# Tuning a nanobody against a HicA family toxin

The nanobody covered a mixed patch of helices and loops on its target, an addiction module toxin of the HicA family. A tryptophan, a valine and an alanine on the toxin offered nonpolar surface among acidic and basic side chains.

Target sequence: MKLPRDLSGRQAVQGLCRDWGYRVVHQQGSHIILQTEEPKHQRLAVPDHTVLRIGTLSSILRAVSQHKGVDRDALLKTFR

Starting nanobody: DVQLVESGGGLVQPGGSLRLSCAASGRTFILKSMGWFRQAPGKEREFIGAILLRSDIPYYALSEKGRFTISRDNSKNTLYLQMNSLRPEDTAVYYCAASRSPALRNDSWVDYWGQGTLVTVSS

Backbone model:
């Protein structure tokens, strides 16, 4: 699946919290800090931008995919 | 509480297909994910894939190569595992699993297990 060029940081945060077991723990400047305990502890920073840069989105997807053991396409479907 | 009952296991020839079913009953509204694991004799139990019950989006173990498909029926009380191009190394007991967590990759996070159904792939 091709990475979207119009996905916001808040859309990614919403999908991660709704379907993947993350919760917002605070915001540090322009970054929303998420945390999950499943399968192990992980903190993740998502820029609170109206459009995520493709490189940033790719890095977020890689970190979540590796941690949760799930494919990138499933993650992207839950961000919409 | 929640009960899971698998069915559809049996003997199948290499290259064949088989669809497993898992009927969920009880307090299923507390669940966030359901999925499938398998355990071959003498091996550790292995995650195959799961489905997010809120969104109906399946996800699979990173090692999965697309031979298996997870889906649910319209009633959302039955989970399926469609297995294609079966090989002798797919011989295992297949377990339905359910969790109150959306992350169902680790068996320590499974809240409810079925009893398992045996799949044997042999000529």
């Amino acid at each position: 699946m091709k990475l979207p060029r119009d996905l916001s940081g808040r859309q990614a945060v919403q999908g991660l919290c709704r379907d993947w077991g993350y919760r917002v723990v605070h915001q540090q400047g322009s970054h929303i800090i998420l945390q999950t305990e499943e399968p192990k502890h992980q903190r993740l920073a998502v820029p609170d931008h109206t459009v995520l840069r493709i490189g940033t989105l790719s890095s977020i997807l890689r970190a979540v995919s590796q941690h949760k053991g799930v494919d990138r396409d499933a993650l992207l479907k839950t961000f919409r | 509480d929640v009960q899971l009952v698998e069915s559809g296991g049996g003997l199948v020839q290499p290259g064949g297909s088989l669809r497993l079913s898992c009927a969920a009953s009880g307090r299923t509204f507390i669940l966030k994910s359901m999925g499938w694991f398998r355990q071959a004799p003498g091996k550790e139990r292995e995650f195959i894939g799961a489905i997010l019950l809120r969104s109906d989006i399946p996800y699979y173990a990173l090692s999965e190569k697309g031979r298996f498909t997870i889906s649910r029926d319209n009633s959302k009380n039955t989970l399926y595992l469609q297995m294609n191009s079966l090989r002798p190394e797919d011989t295992a007991v297949y377990y339905c699993a359910a969790s109150r967590s959306p992350a169902l990759r680790n068996d320590s996070w499974v809240d409810y297990w079925g009893q398992g159904t045996l799949v044997t792939v042999s000529s």

At the outset, the binder's CDR2 lay against target Arg18 to Trp20, Val70 and the helix bearing Ala74, Lys77 and Thr78. CDR3 reached target Trp20, Glu38, Pro39 and Gly69. All structures and binding changes here were computed predictions, not experimental observations. Each round made one edit to the template, meaning the best design up to that point.

## 1. Proline 102 to valine

This CDR3 edit left predicted affinity about the same. Valine rested against target Trp20 as proline had, so either small nonpolar residue seemed adequate in this setting. The template kept proline.

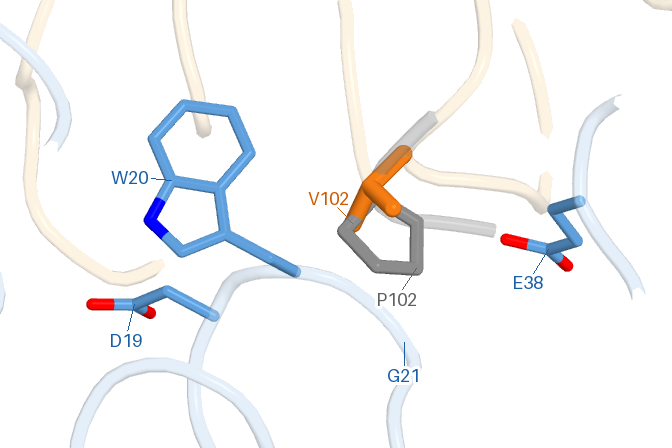
Proline 102 (gray) to valine (orange), with target Asp19, Trp20, Gly21 and Glu38 in blue. Here and below, any dashes link polar atoms that lie close in one sampled model; the description keeps to bonds found in a majority of the models.

## 2. Proline 58 to tyrosine

With tyrosine at this CDR2 position, the nanobody was predicted to bind more weakly. Proline had only grazed target Ala74, and the variant could not be placed reliably. Proline's rigid ring may have mattered more for loop shape than for contact.

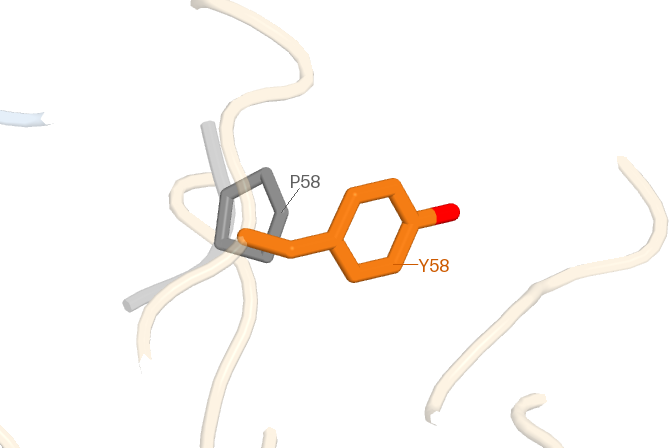
Proline 58 to tyrosine, with no target residue near enough to draw.

## 3. Tyrosine 59 to isoleucine

Predicted affinity was lower with isoleucine. The CDR2 tyrosine had lain against target Trp20 and Val70. No dependable pose emerged for the variant, but a shorter, branched side chain might struggle to span both.

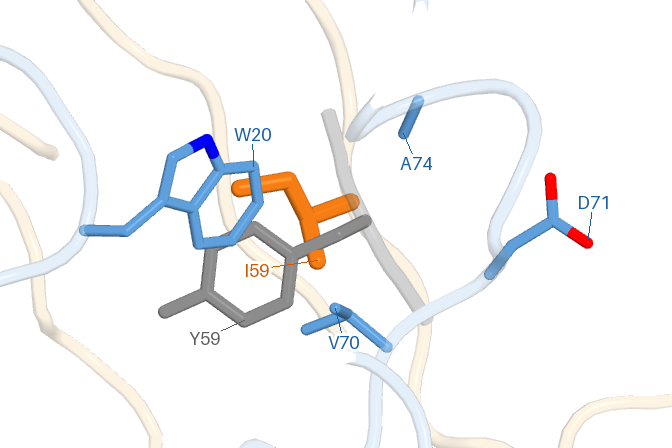
Tyrosine 59 to isoleucine, beside target Trp20, Val70, Asp71 and Ala74.

## 4. Arginine 105 to aspartate

This charge reversal in CDR3 was predicted to destabilize the complex. Arginine had leaned on target Gly69, while aspartate's placement was uncertain. Lost reach or an unwelcome negative charge could have been responsible.

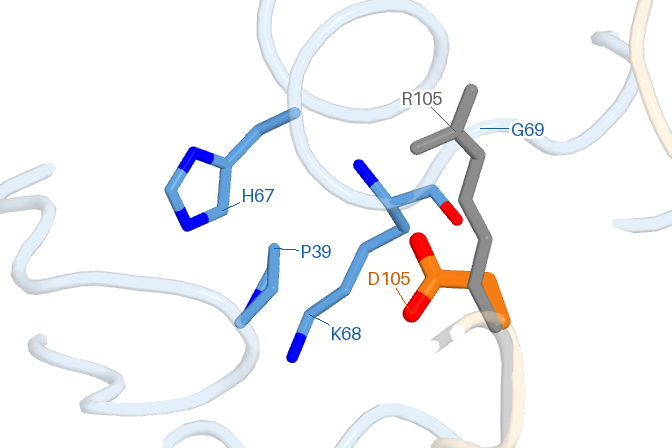
Arginine 105 to aspartate, laid onto the earlier design's pose, with target Pro39, His67, Lys68 and Gly69.

## 5. Leucine 52 to histidine

The histidine variant was predicted to bind worse. Leucine, in CDR2, had touched target Asp19 and Trp20. A polar ring probably suited that packing less well, though the modelled complex was too uncertain to show how.

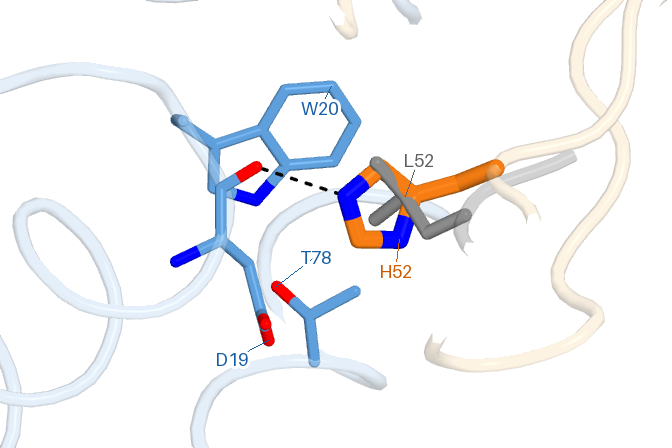
Leucine 52 to histidine, near target Asp19, Trp20 and Thr78.

## 6. Alanine 103 to glycine

Removing this CDR3 methyl group was predicted to stabilize the complex greatly, and the variant became the template. Alanine had brushed target Glu38 and Lys68, and glycine lay just as lightly against Asp19 and Trp20.

The larger changes came elsewhere. Binder Tyr60 gained a backbone hydrogen bond to target Asp71, binder Leu62 a backbone-to-backbone hydrogen bond with target Gly69, and binder Arg105 a salt bridge with target Glu38. Meanwhile, binder Leu52, Ser101 and Arg105 lost their respective contacts with target Trp20, Glu38 and Gly69. Glycine's small size and wider range of backbone angles plausibly let the nanobody settle differently.

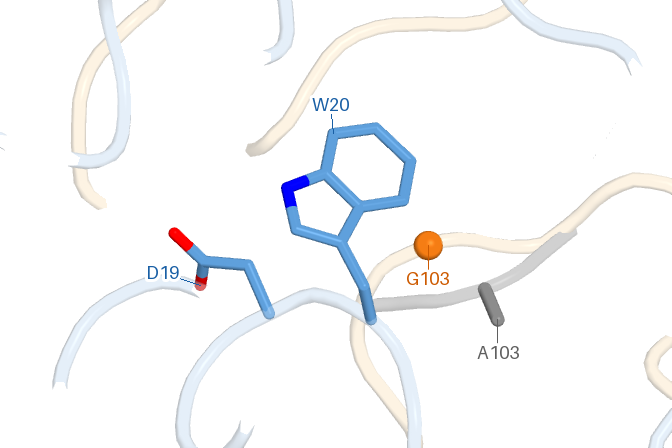
Alanine 103 to glycine, with the old binder laid onto the new pose beside target Asp19 and Trp20.

## 7. Tyrosine 59 to tryptophan

Predicted affinity was far lower with the larger ring. Tryptophan still met target Trp20 and Val70, but the pose shifted. CDR3 picked up packing on target Trp20, Pro39 and Gly69, while binder Tyr60 and Leu62 lost their new backbone hydrogen bonds. The added bulk seemed to push that framework stretch out of position.

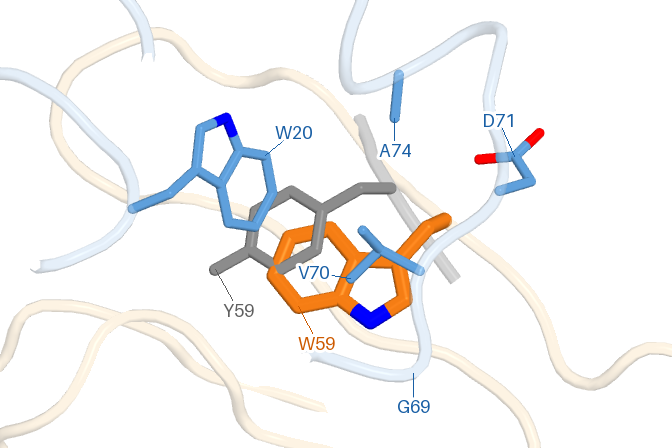
Tyrosine 59 to tryptophan, among target Trp20, Gly69, Val70, Asp71 and Ala74.

## 8. Isoleucine 57 to glutamine

The glutamine variant was predicted to bind much more weakly. Isoleucine, in CDR2, had nestled against target Ala74, Lys77 and Thr78. The variant had no trustworthy pose, but a polar amide was probably a poor substitute on this helix face.

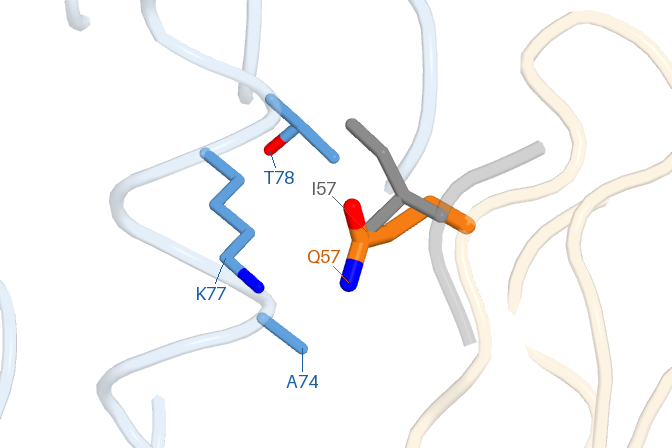
Isoleucine 57 to glutamine, facing target Ala74, Lys77 and Thr78.

## 9. Isoleucine 57 to phenylalanine

Phenylalanine was predicted to destabilize the complex severely. Isoleucine's fit against the target helix gave way to an unresolved arrangement. Since both residues are hydrophobic, size and shape apparently mattered too.

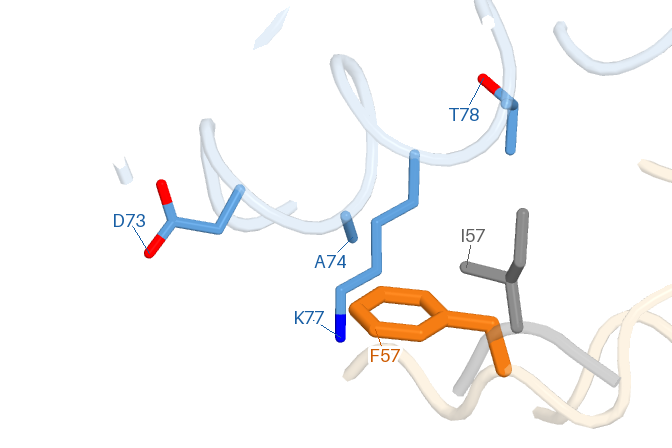
Isoleucine 57 to phenylalanine, with target Asp73, Ala74, Lys77 and Thr78.

## 10. Proline 102 to valine

On the template carrying Gly103, this edit gave a much lower predicted affinity. Proline now sat on target Asp19, and valine touched both Asp19 and Trp20. Despite some added packing elsewhere, binder Leu62 lost its hydrogen bond with target Gly69, and binder Arg105 its salt bridge with target Glu38. Given the neutral result in round 1, proline's rigidity may have become important once its neighbour was a flexible glycine.

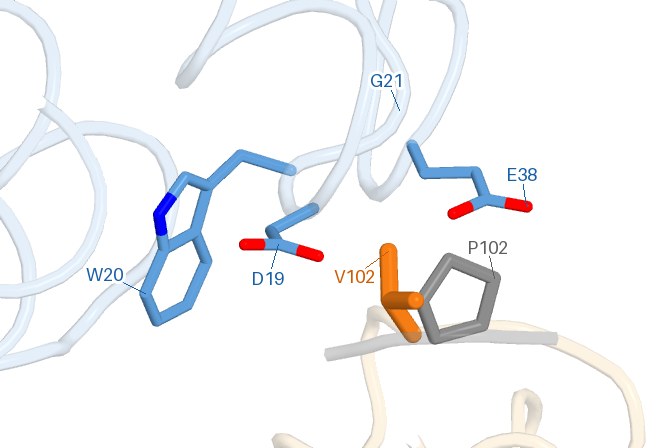
Proline 102 to valine, with the old binder laid onto the new pose near target Asp19, Trp20, Gly21 and Glu38.

## 11. Serine 101 to arginine

With arginine at this CDR3 position, the nanobody was predicted to bind more tightly, and the edit was carried forward. Neither residue held a lasting contact with the target, so the contacts did not explain the gain.

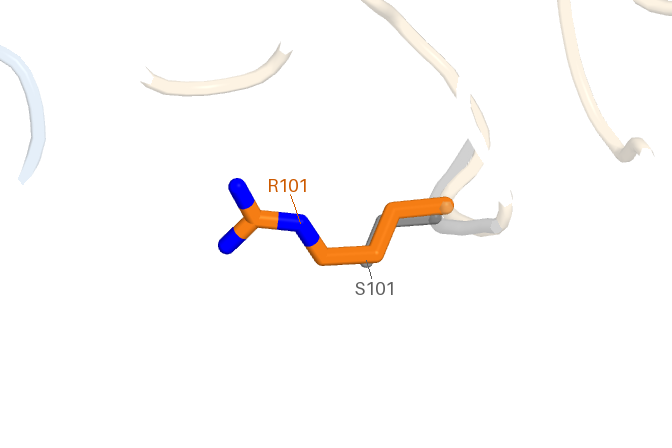
Serine 101 to arginine, with no target residue close enough to show.

## 12. Arginine 105 to lysine

The lysine variant was predicted to bind worse. Both residues pressed against target Lys68, bringing like charges together. The unchanged contacts offered no explanation, but positive charge alone evidently did not replace arginine.

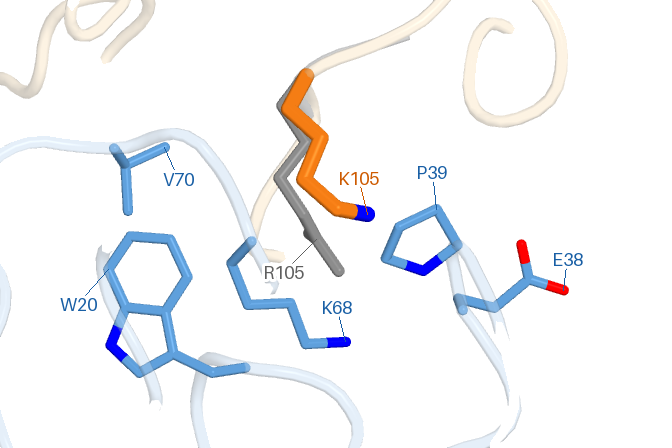
Arginine 105 to lysine, amid target Trp20, Glu38, Pro39, Lys68 and Val70.

## 13. Proline 102 to valine

With Arg101 also in the template, the valine variant was predicted to bind far more weakly. Either residue contacted target Asp19, so the likelier cause was again loop conformation beside binder Gly103.

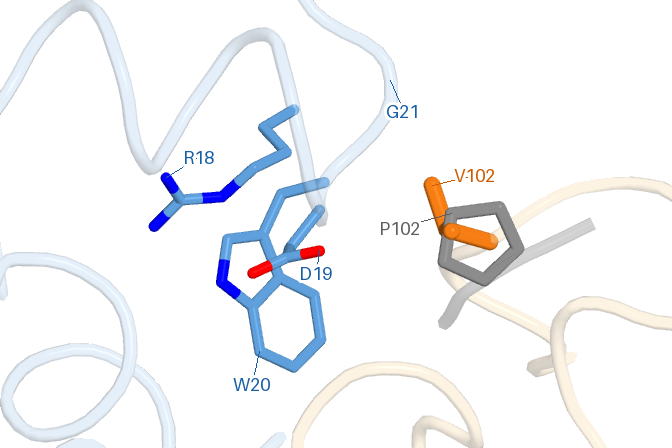
Proline 102 to valine, alongside target Arg18, Asp19, Trp20 and Gly21.

## 14. Asparagine 106 to lysine

This CDR3 edit was predicted to destabilize the complex strongly. Asparagine had hydrogen-bonded to target Glu38, whereas lysine only skimmed target Pro39. Binder Ile57 also lost contact with target Ala74. Lysine's charge complements glutamate, but its length probably did not suit the geometry.

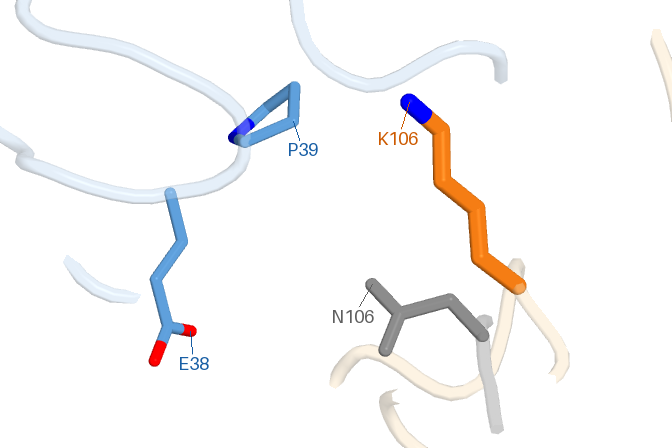
Asparagine 106 to lysine, next to target Glu38 and Pro39.

## 15. Isoleucine 57 to leucine

Predicted affinity was much lower with this isomer. Leucine kept contact with target Lys77 but lost Ala74 and Thr78, suggesting that isoleucine's branch near the backbone was what fitted the helix.

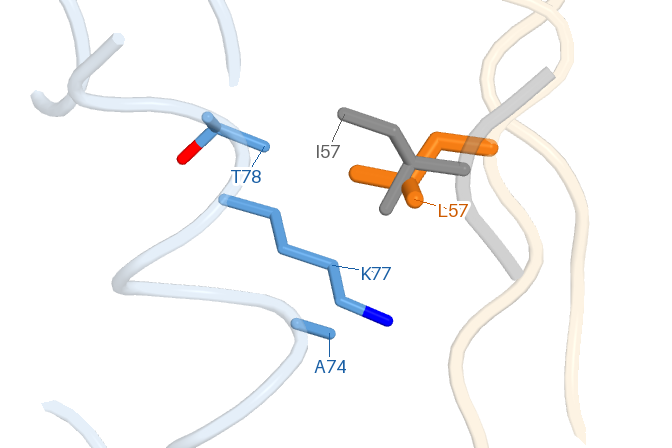
Isoleucine 57 to leucine, opposite target Ala74, Lys77 and Thr78.

## 16. Isoleucine 57 to asparagine

The asparagine variant was predicted to bind far worse. Of isoleucine's partners, it retained only target Lys77. Binder Tyr59 gained contact with target Ala74, but binder Tyr60 lost its backbone-to-backbone hydrogen bond with target Asp71. A poor local fit apparently disturbed the neighbouring backbone.

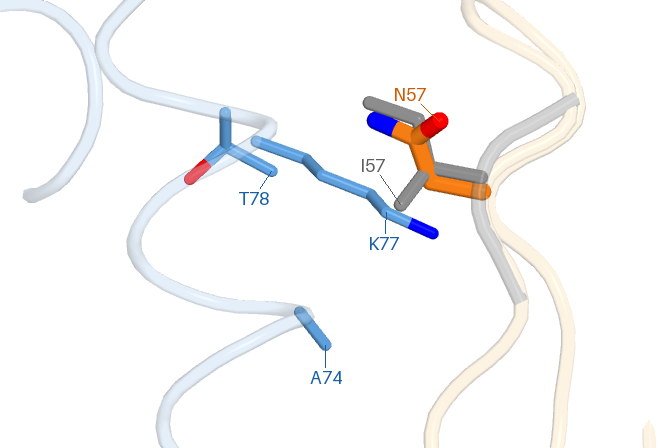
Isoleucine 57 to asparagine, with target Ala74, Lys77 and Thr78.

## 17. Serine 33 to alanine

Removing this CDR1 hydroxyl lowered predicted affinity. Neither residue touched the target consistently, leaving the loss unexplained by interface contacts.

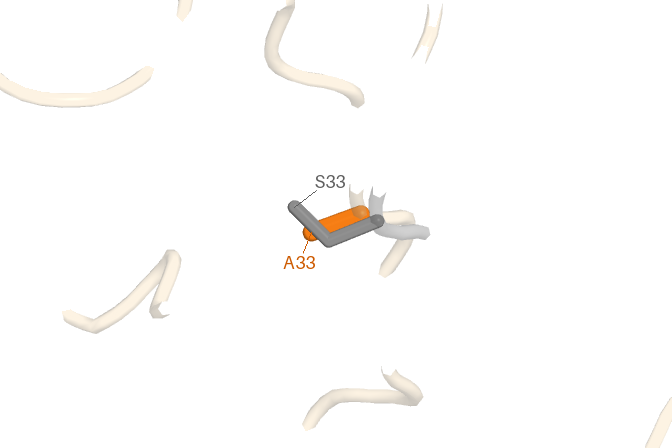
Serine 33 to alanine, with no target residue within drawing range.

## 18. Tryptophan 109 to glutamine

The glutamine variant was predicted to bind better and became the template. Tryptophan, in CDR3, had rested on target Glu38, which glutamine hardly reached. Binder Arg105 left the like-charged target Lys68, settled against target Gly69 and Val70, and hydrogen-bonded to the Gly69 backbone. The benefit plausibly came from that rearrangement.

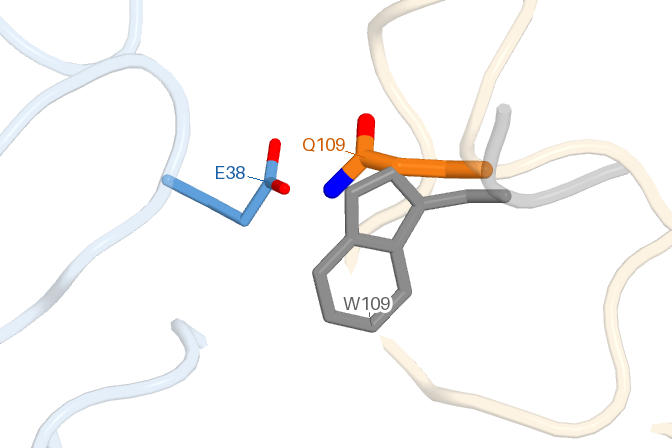
Tryptophan 109 to glutamine, near target Glu38.

## The final design and what the target favored

The best design combined alanine 103 to glycine, serine 101 to arginine and tryptophan 109 to glutamine. It was predicted to bind far more tightly than the start, with a confidently modelled interface.

Final sequence: DVQLVESGGGLVQPGGSLRLSCAASGRTFILKSMGWFRQAPGKEREFIGAILLRSDIPYYALSEKGRFTISRDNSKNTLYLQMNSLRPEDTAVYYCAASRRPGLRNDSQVDYWGQGTLVTVSS

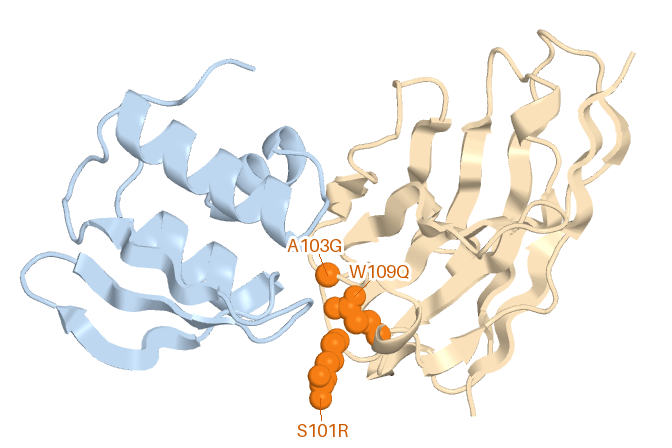
The whole final complex, with the target pale blue, the binder pale orange and side chains that differ from the start as orange spheres.

The predictions favored closely fitted packing from the binder's CDR2: Ile57 on target Ala74, Lys77 and Thr78, Tyr59 on target Trp20 and Val70, and Leu52 on target Asp19. The framework contributed too, with binder Tyr60 hydrogen-bonding through its backbone to target Asp71 and binder Leu62 covering target Gly69 and Val70.

In CDR3, they favored a rigid Pro102 on target Asp19 followed by a flexible Gly103, and a long Arg105 reaching the backbone of target Gly69. Arginine at binder position 101, asparagine at 106 and glutamine at 109 each outranked the alternative tried.

The binder edits to avoid, by these predictions, were polar, aromatic or differently branched replacements for Ile57, isoleucine or tryptophan at 59, histidine at 52, valine at 102 beside Gly103, aspartate or lysine at 105, and lysine at 106. Binder Ser33 and Pro58 were also worth keeping despite little or no direct contact with the target.